Mutating an antibody Fv against a DUF4160 domain-containing protein

The target was a DUF4160 domain-containing protein from Alphaproteobacteria, possibly a single domain of the full protein. Its binding site spanned a helix, neighboring strands and nearby loops.

Target sequence: MATVFHSQRRYRVVVYSNDHPPSHVHVLGKGCEARYRLNCPDGPVSLWDYEGDWAFRHIVELGEEIAARLEACCAAWSRIHG

Starting antibody: VH: EVQLVQSGPELKKPGASVKVSCKASGYPSPIYLINWVRQAPGQGLEWMGWIFHHGNKRTYADDFKGRFVFSLDTSVSTAYLQISSLKAEDTAVYYCERAPSGDNWGQGTLVTVSS VL: DIQVTQSPSSLSASVGDRVTITCITSTDIDDYLNWYQQKPGKVPKLLISGSSPLQPGVPSRFSGSGSGTDFTLTISSLQPEDVATYYCLQEGGTYFTFGQGTKVEIK

This is the structural model for those sequences.
């Protein structure tokens, strides 16, 4: 597991070493988890699925934060999964 | 450029139905939540609820449970508000607003319900 | 659900005056409070999202503060173009709630 960044709401955005394509990140925090497809290299970042009692405003905000850091997220995926 | 464009004004009789559309254009992200907001003539803003793009998740404020239905057609980037069994007190401007919080409101749709 | 009390409901002030508008929530909402401006005949405009961050293009005379239950919008030096109704919106719970609005006028 590699942390790509922490969100402004203190969610943790990570890439797992044992994940499979398509390229994606996991977001963890507040008892919740979500997966976002990256669609590397150009996006768009899309929501794959989520689990837990989410504040959906946070899901939408996280999508924007991940999109703003798409290059870093795609680099982390590529470094791990090649 | 990013826009929310709503359908035009409606004049209806009590008991009829109306469907207001809110078309998004210029948005790069497919992750969004649409708020619906009502403003009766001379009154304040009233939050009606939201619809989330994923999984048909919807929330309605208590006063809007029943006759008010939100829907999405993601293939044309359009949100809809349907109001059934229209009453005179439904006369208002109806706004859509796209979260996350950007300065992005539709221009409003006046719905007038009059005998 | 979360109650919001916005005050005052209206005010009249002179150009250059400092204007303060408050919203108080019935429960702690952290910083999940937005401020909107609506000029007569216009659509609402977001000024502040998340208690204090100003939106791009909003004049620096506007500021927001607070967290928890007590929130304030301040106009440091009222200008003629600030004549509007101002609303807070709490987004801390499942249901969102607008304040009742504050109508700001020039004396």
């Amino acid at each position: 597991m590699a942390t790509v960044f922490h969100s402004q709401r203190r969610y943790r955005v990570v890439v797992y070493s044992n994940d499979h394509p398509p390229s994606h990140v996991h977001v963890l925090g507040k008892g919740c988890e979500a997966r976002y497809r990256l669609n590397c290299p150009d996006g768009p970042v899309s929501l794959w699925d989520y689990e837990g009692d989410w504040a959906f405003r946070h899901i939408v905000e996280l999508g924007e934060e991940i999109a703003a850091r798409l290059e870093a997220c795609c680099a982390a995926w590529s470094r791990i999964h090649g | 450029e990013v826009q929310l464009v709503q359908s035009g004004p409606e004049l209806k009789k009590p008991g009829a139905s109306v469907k207001v559309s809110c078309k998004a254009s210029g948005y790069p992200s497919p992750i969004y939540l649409i708020n619906w907001v009502r403003q009766a003539p001379g009154q304040g803003l009233e939050w009606m609820g939201w619809i989330f793009h994923h999984g048909n998740k919807r929330t309605y404020a208590d006063d809007f449970k029943g006759r008010f239905v939100f829907s999405l057609d993601t293939s044309v980037s359009t949100a809809y508000l349907q109001i059934s069994s229209l009453k005179a007190e439904d006369t208002a401007v109806y706004y859509c607003e796209r979260a996350p919080s950007g300065d992005n409101w539709g221009q409003g749709t006046l719905v007038t319900v009059s005998s | 659900d979360i109650q919001v009390t916005q005050s005052p409901s209206s005010l009249s002030a002179s150009v250059g005056d400092r204007v303060t508008i408050t919203c108080i929530t019935s429960t702690d909402i952290d910083d999940y409070l937005n401020w909107y401006q609506q000029k007569p005949g216009k659509v609402p405009k977001l000024l502040i999202s998340g208690s204090s961050p100003l939106q791009p293009g909003v004049p620096s005379r506007f500021s927001g503060s607070g967290s928890g239950t007590d929130f304030t919008l301040t106009i440091s030096s009222l200008q003629p173009e600030d004549v509007a109704t101002y609303y807070c919106l709490q987004e801390g719970g499942t249901y969102f709630t607008f304040g009742q609005g504050t109508k700001v006028e020039i004396k």

Numbering runs sequentially along each chain. Antibody residues are marked VH or VL, and unmarked residues belong to the target. All structures and effects described here were predicted by computer and assessed at the interface, not measured.

The site had a hydrophobic patch, formed by Leu47, Phe56, Ile59 and Val60, and charged residues including Arg9, Asp53, Arg57 and Glu64. In the starting model, VH Ile31, VH Trp50 and VH Phe52 covered the patch, while VL Glu91 formed a salt bridge with Arg57. Each candidate was made from and compared with the parent sequence, meaning the best design so far, and only an improvement replaced that parent.

1. Mutating VH Pro28 to Val, VH Ile31 to Glu and VH Leu33 to Met gave a large predicted loss. VH Ile31 had nestled against Tyr36, Val45, Ser46, Leu47 and Val60. Glutamate hydrogen-bonded to the Leu47 backbone but kept only the Leu47 and Val60 packing. Methionine reached Phe56 and Arg57, and valine made no lasting contact. Placing a charge in hydrophobic surroundings was a plausible cost, though its effect was not isolated.

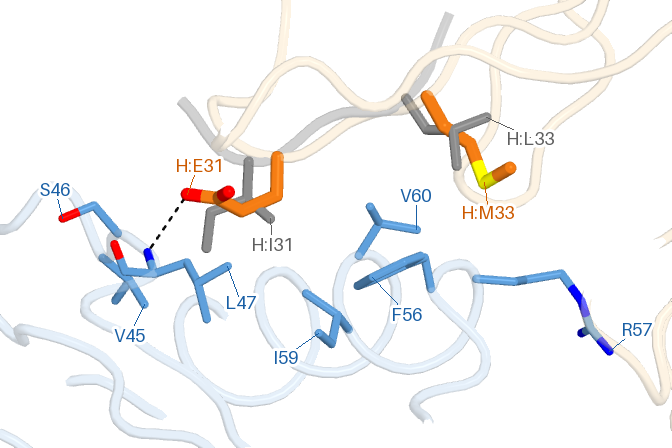
VH Ile31 to Glu and VH Leu33 to Met near Leu47, Phe56, Arg57 and Val60, with old side chains gray, new ones orange and target residues blue. Dashes in these pictures mark polar contacts in a single prediction; the description keeps to bonds found in a majority of the models.

2. VL Asn34 to Asp was predicted to be neutral, and the parent sequence stayed. Both side chains only grazed Arg57. An opposite charge nearby may offer little unless it is positioned to form a salt bridge.

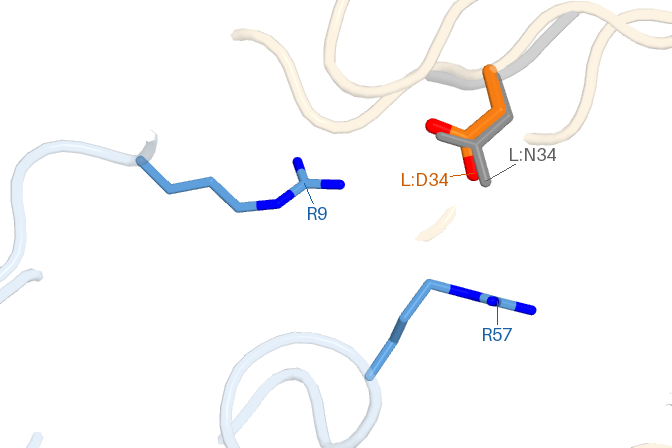
VL Asn34 to Asp, overlaid near Arg9 and Arg57.

3. With VH Ile31 to Thr, the modelled interaction got weaker. Threonine retained Val60 but gave up Tyr36, Val45, Ser46 and Leu47, and VH His54 lost its hydrogen bond to the Trp48 backbone. Both residues branch at the beta carbon, so isoleucine's advantage probably lay in its greater length and nonpolar surface.

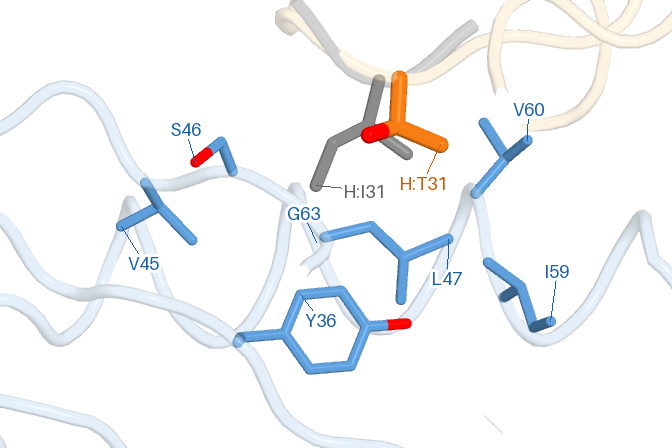
VH Ile31 to Thr among Tyr36, Val45, Ser46, Leu47 and Val60.

4. VH Pro28 to Tyr with VH Leu33 to Lys was strongly disfavored by the calculation. The proline had lightly touched Pro44, and the leucine Phe56 and Val60. The candidate could not be placed reliably on the target, so its contacts offered no explanation. Lysine's charge beside the hydrophobic patch was one possible liability.

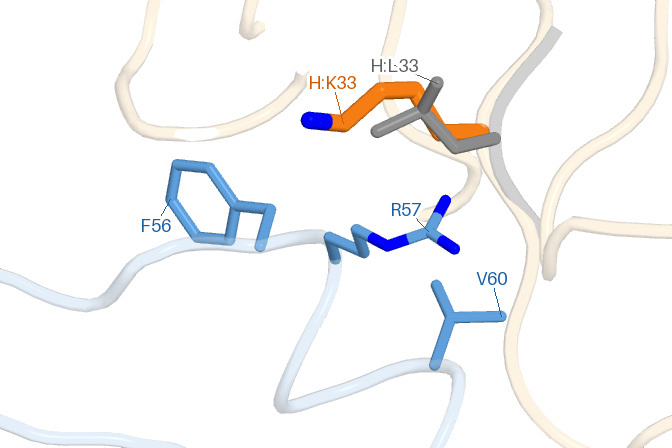
VH Leu33 to Lys, laid onto the parent's pose beside Phe56, Arg57 and Val60.

5. VH Phe52 to Trp was predicted to be severely damaging. Phenylalanine had rested against Leu47, Phe56, Ile59 and Val60, whereas tryptophan yielded no trustworthy binding orientation. Its larger ring system may not have fitted, since even a swap between aromatic residues can disrupt close packing.

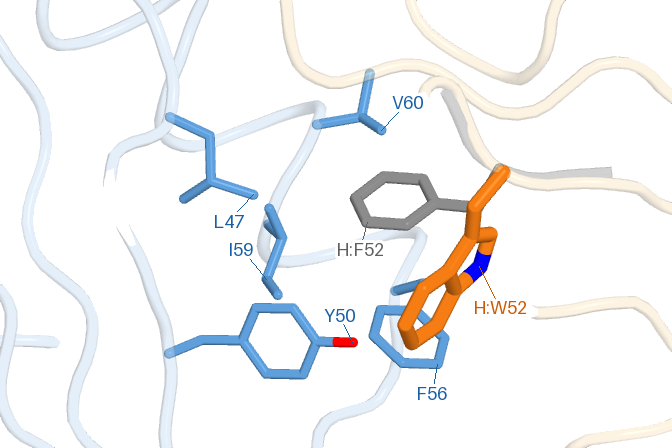
VH Phe52 to Trp, laid onto the parent's pose among Leu47, Phe56, Ile59 and Val60.

6. Combining VH Lys57 to Val, VL Tyr32 to Thr and VL Glu91 to Lys brought a large predicted loss. In the parent, VH Lys57 had skimmed Tyr50 and Phe56, VL Tyr32 had leaned on His58, and VL Glu91 had paired with Arg57. The new complex was too uncertain to interpret. Reversing the charge opposite Arg57 could have turned attraction into repulsion, but the other mutations may have contributed.

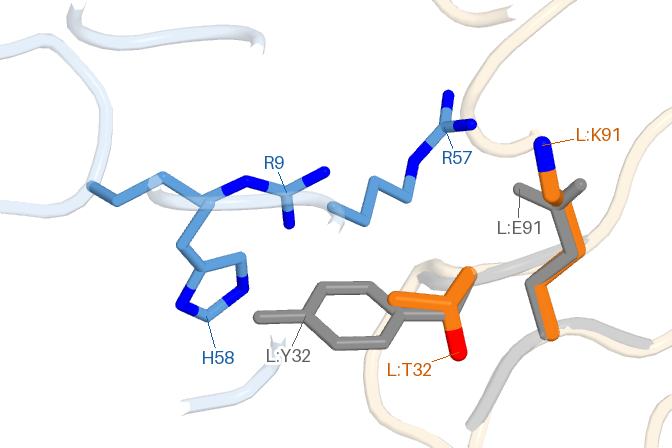
VL Tyr32 to Thr and VL Glu91 to Lys, laid onto the parent's pose near Arg9, Arg57 and His58.

7. VH His53 to Leu with VL Ser49 to Glu was predicted to be deleterious. The glutamate, a framework residue, turned a marginal contact with Arg57 into a salt bridge, but leucine lost the histidine's packing against Leu47. The antibody also shifted, and VH Ile31 left Tyr36 and Leu47. The new charge pair apparently could not repay the lost packing.

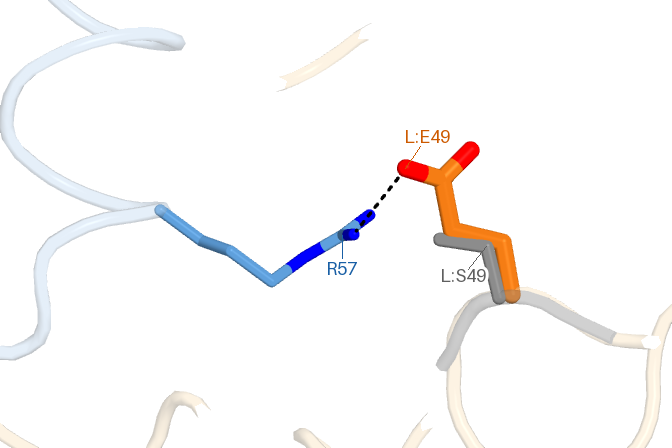
VL Ser49 to Glu, overlaid beside Arg57.

8. VH His54 to Gln produced a predicted gain and entered the parent sequence. Glutamine still lay against Leu47, but hydrogen-bonded to that residue's backbone where histidine had bonded to the backbone of Trp48. Elsewhere, VH Pro30 traded Ser46 for Ala67, VH Ile31 reached Gly63, and VH Lys57 hydrogen-bonded to Tyr50, although VH His53 left Leu47. The flexible amide may have matched the strand's backbone better than a rigid ring did.

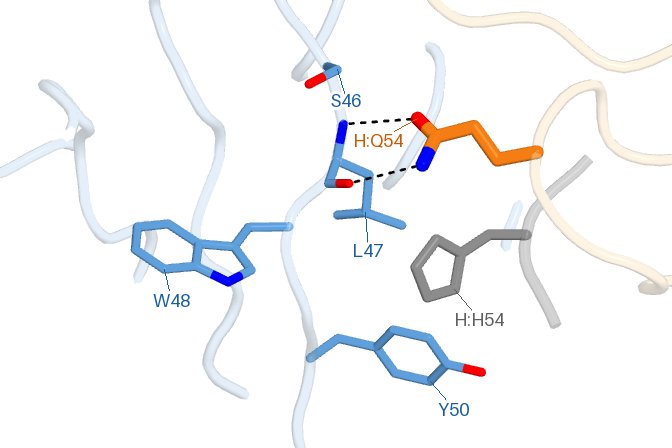
VH His54 to Gln beside Ser46, Leu47, Trp48 and Tyr50.

9. After VH Tyr32 to Ala, VH Gln54 to Met and VL Asp30 to Thr, the modelled interaction became much weaker. Methionine resembles glutamine in length but lacks the amide, and the hydrogen bond to Leu47 disappeared. So did the salt bridge from VL Asp30 to target Lys30 and the faint contact of VH Tyr32 with Val60. Any of these losses could have mattered.

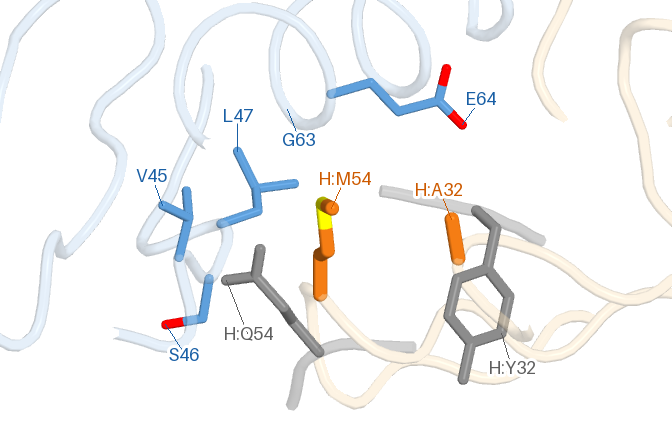
VH Gln54 to Met and VH Tyr32 to Ala, overlaid near Ser46, Leu47, Gly63 and Glu64.

10. VH Ala99 to Ile with VL Tyr32 to Arg was favored by the calculation, and both mutations were carried forward. Isoleucine kept alanine's contact with Arg57 and extended to Val60, plausibly burying more nonpolar surface. Arginine settled against Ala55, whereas tyrosine had met His58. VH Ser101 also gained a hydrogen bond to Glu64, while VL Asp30 lost its salt bridge. This comparison could not divide the credit between the mutations.

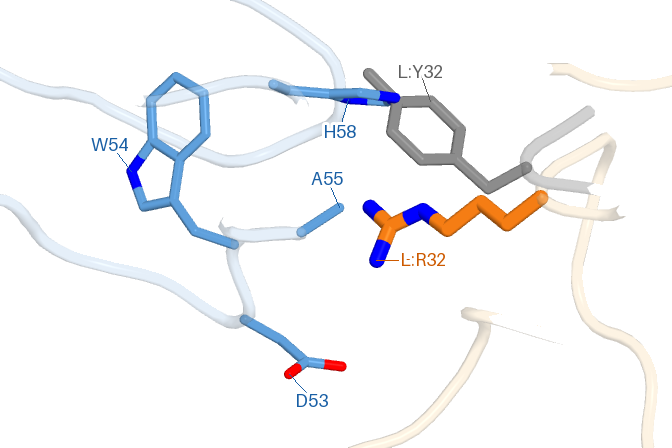
VL Tyr32 to Arg, overlaid near Asp53, Trp54, Ala55 and His58.

11. Together, VH Gly55 to Leu, VH Pro100 to Gly and VH Ser101 to Leu were predicted to be beneficial, giving a new parent sequence. VH Leu55 covered Leu47, Tyr50 and Phe56 from a previously unengaged position. VH Leu101 lay along Glu61, Glu64 and Glu65, and its backbone hydrogen-bonded to Glu64, the serine's former partner. Glutamate has a hydrocarbon stem, so even an acidic surface can accept a leucine. VH Gly100 surrendered most of proline's packing against Val60, Glu61 and Glu64, but may have let the loop adjust. VH Pro28 and VH Ser29 also reached Glu64. No mutation's share was isolated.

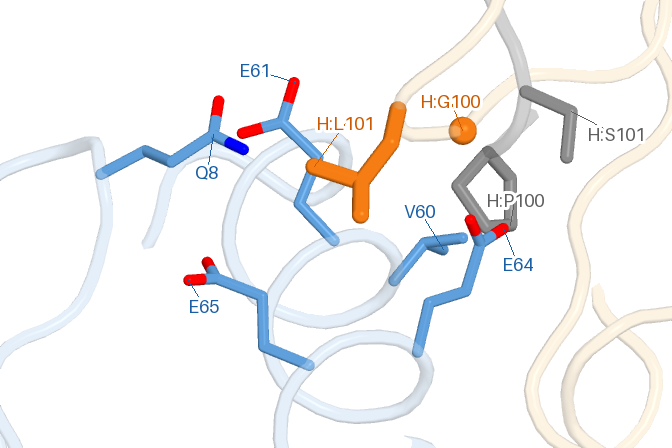
VH Pro100 to Gly and VH Ser101 to Leu against Val60, Glu61, Glu64 and Glu65.

12. VH Gly100 to Ala, VL Asn34 to Arg and VL Gly50 to Lys were jointly predicted to be highly deleterious. Alanine, like glycine, hardly met the helix. VL Arg34 pressed against Arg57 and VL Lys50 against Arg9, where the old residues had made only glancing contact. Crowding positive charges together was the likeliest problem, and a salt bridge that VL Arg32 made with Asp53 in the parent also broke.

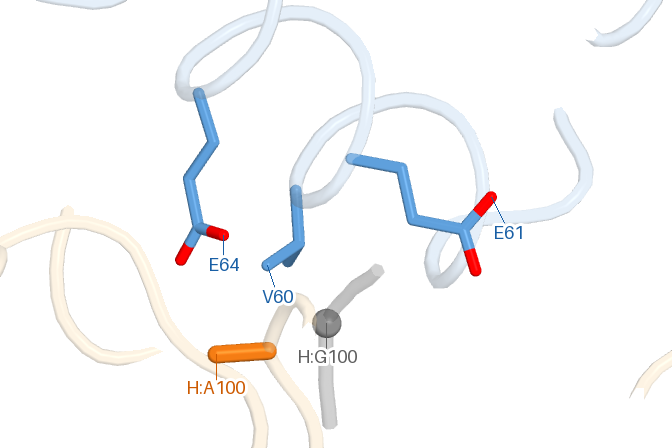
VH Gly100 to Ala near Val60, Glu61 and Glu64.

13. Pairing VH Pro28 to Thr with VH Leu101 to Ser sharply weakened the modelled interaction. Threonine lost proline's contact with Glu64. Serine preserved the backbone hydrogen bond to Glu64 but none of leucine's packing, and the parent's salt bridge from VH Arg98 to Glu64 vanished too. The pair seemed to loosen the hold on this part of the helix.

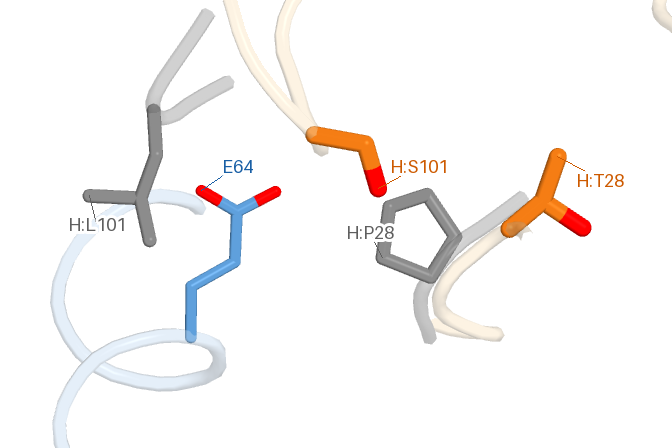
VH Leu101 to Ser and VH Pro28 to Thr, overlaid around Glu64.

14. VH Ile31 to Thr with VL Ser49 to Gly resulted in a predicted loss. Threonine again rested only on Val60, abandoning Tyr36, Ser46 and Leu47. Glycine kept a backbone hydrogen bond to Arg9 but lacked the hydroxyl through which serine had bonded to Arg9 and Arg57. Since the threonine alone had been disfavored in candidate 3, the cost of glycine remained unclear.

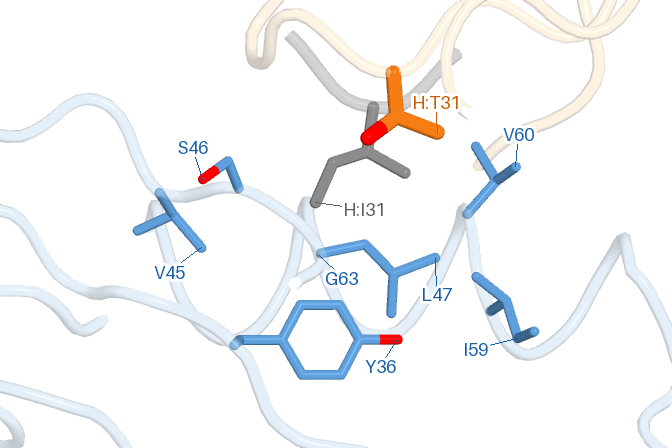
VH Ile31 to Thr beside Tyr36, Ser46, Leu47 and Val60.

15. VH Leu55 to Met with VH Arg98 to Gln was predicted to be tolerated, with no advantage that would replace the parent. Methionine covered Leu47, Tyr50 and Phe56 as leucine had. Glutamine reduced the salt bridge with Glu64 to a faint contact, suggesting that this charge pair was dispensable here.

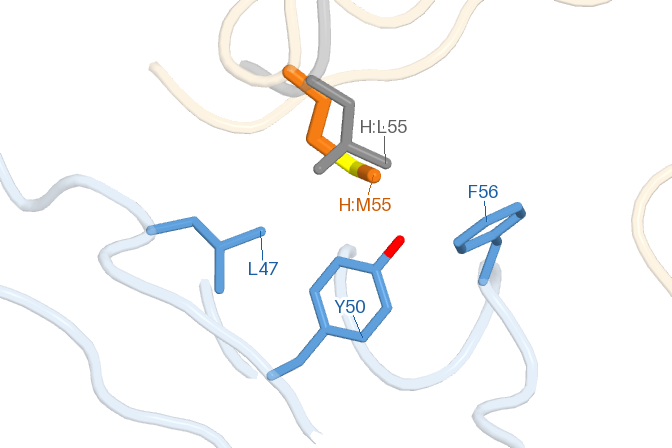
VH Leu55 to Met against Leu47, Tyr50 and Phe56.

16. The combination of VH Leu101 to Ser, VH Asp103 to Ser and VL Tyr95 to Pro was heavily disfavored by the calculation. VH Ser101 hydrogen-bonded to Glu64 through both backbone and side chain, but leucine's packing was gone, as was the bond from VH Gln54 to Leu47. The other mutated positions had no stable target contact before or after, though they could have altered loop shape. As in candidate 13, removing the leucine was a likely but unisolated cause.

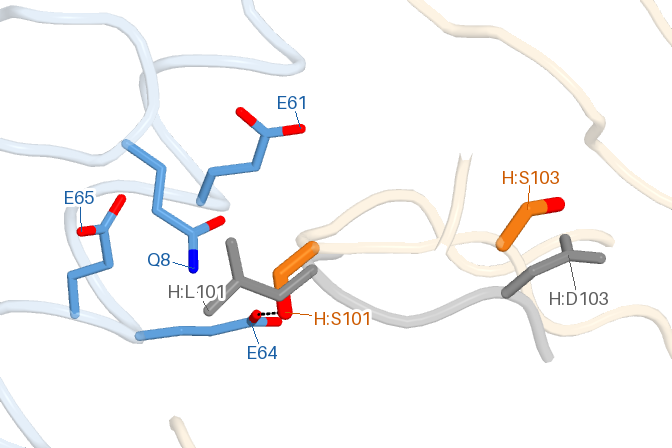
VH Leu101 to Ser and VH Asp103 to Ser, with Gln8, Glu61, Glu64 and Glu65.

17. Reverting VL Arg32 to Tyr was predicted to be damaging. In the parent, arginine lay against Asp53 and Ala55, formed a salt bridge with Asp53 and hydrogen-bonded to its backbone. Tyrosine touched Ala55 and His58 but left Asp53 unengaged. This single mutation showed that the calculation preferred arginine in its own right, probably for those polar interactions.

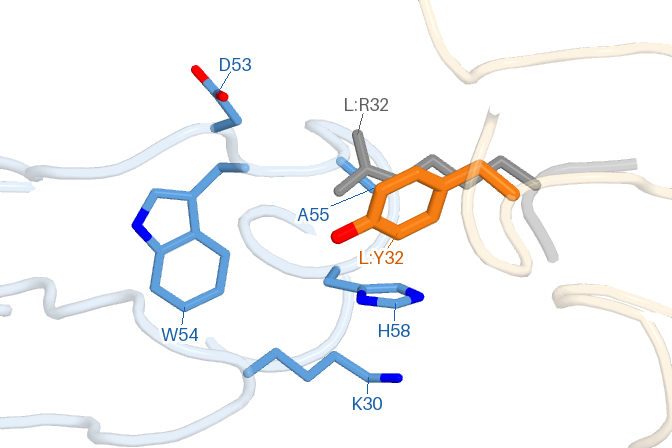
VL Arg32 to Tyr near Lys30, Asp53, Ala55 and His58.

18. Changing VL Arg32 to Ala made the modelled interaction weaker. The short side chain reached neither Asp53 nor Ala55, and VH Ile31 and VH Gln54 lost interactions with Leu47. Alongside the tyrosine result, this suggested that the position benefited from both reach and positive charge.

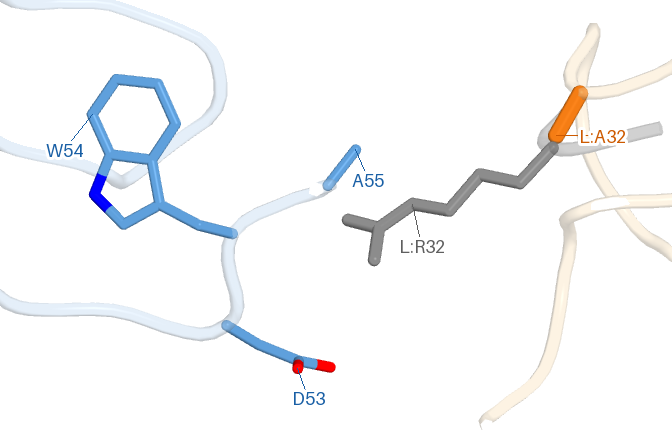
VL Arg32 to Ala beside Asp53, Trp54 and Ala55.

Candidate 11 was the best design overall, with a large predicted gain over the start and a confidently modelled interface. It carried VH His54 to Gln, VH Gly55 to Leu, VH Ala99 to Ile, VH Pro100 to Gly, VH Ser101 to Leu and VL Tyr32 to Arg.

Final antibody: VH: EVQLVQSGPELKKPGASVKVSCKASGYPSPIYLINWVRQAPGQGLEWMGWIFHQLNKRTYADDFKGRFVFSLDTSVSTAYLQISSLKAEDTAVYYCERIGLGDNWGQGTLVTVSS VL: DIQVTQSPSSLSASVGDRVTITCITSTDIDDRLNWYQQKPGKVPKLLISGSSPLQPGVPSRFSGSGSGTDFTLTISSLQPEDVATYYCLQEGGTYFTFGQGTKVEIK

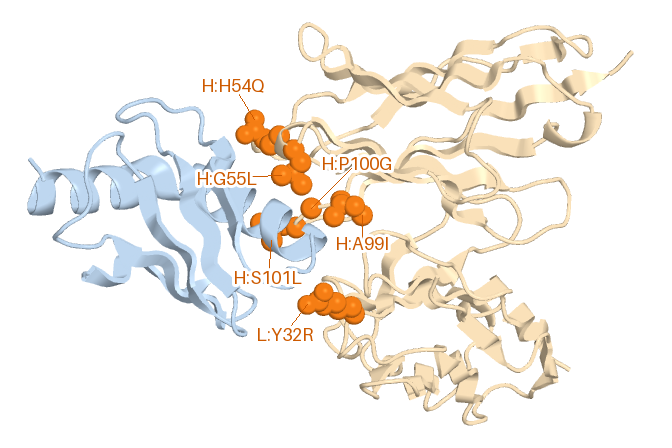
The whole final complex, with the target pale blue, the antibody pale orange and side chains that differ from the start as orange spheres.

Against this target, the predictions favored nonpolar coverage of the strands and adjoining helix: isoleucine at VH 31 against Tyr36 and Leu47, phenylalanine at VH 52 against Phe56 and Val60, and leucine or methionine at VH 55. VH Trp50 also covered Phe56 but was never varied. Along the helix, they favored VH Ile99, VH Gly100 and VH Leu101, although that evidence came from combined mutations.

The preferred polar residues each had a well-placed partner: glutamine at VH 54 for the Leu47 backbone and arginine at VL 32 for Asp53. Less direct evidence supported keeping VL Glu91 opposite Arg57 and VL Ser49 beside Arg9 and Arg57. The predictions argued against a smaller or charged residue at VH 31, a larger ring at VH 52, added positive charge near Arg9 or Arg57, and giving up hydrophobic packing for an extra hydrogen bond or salt bridge.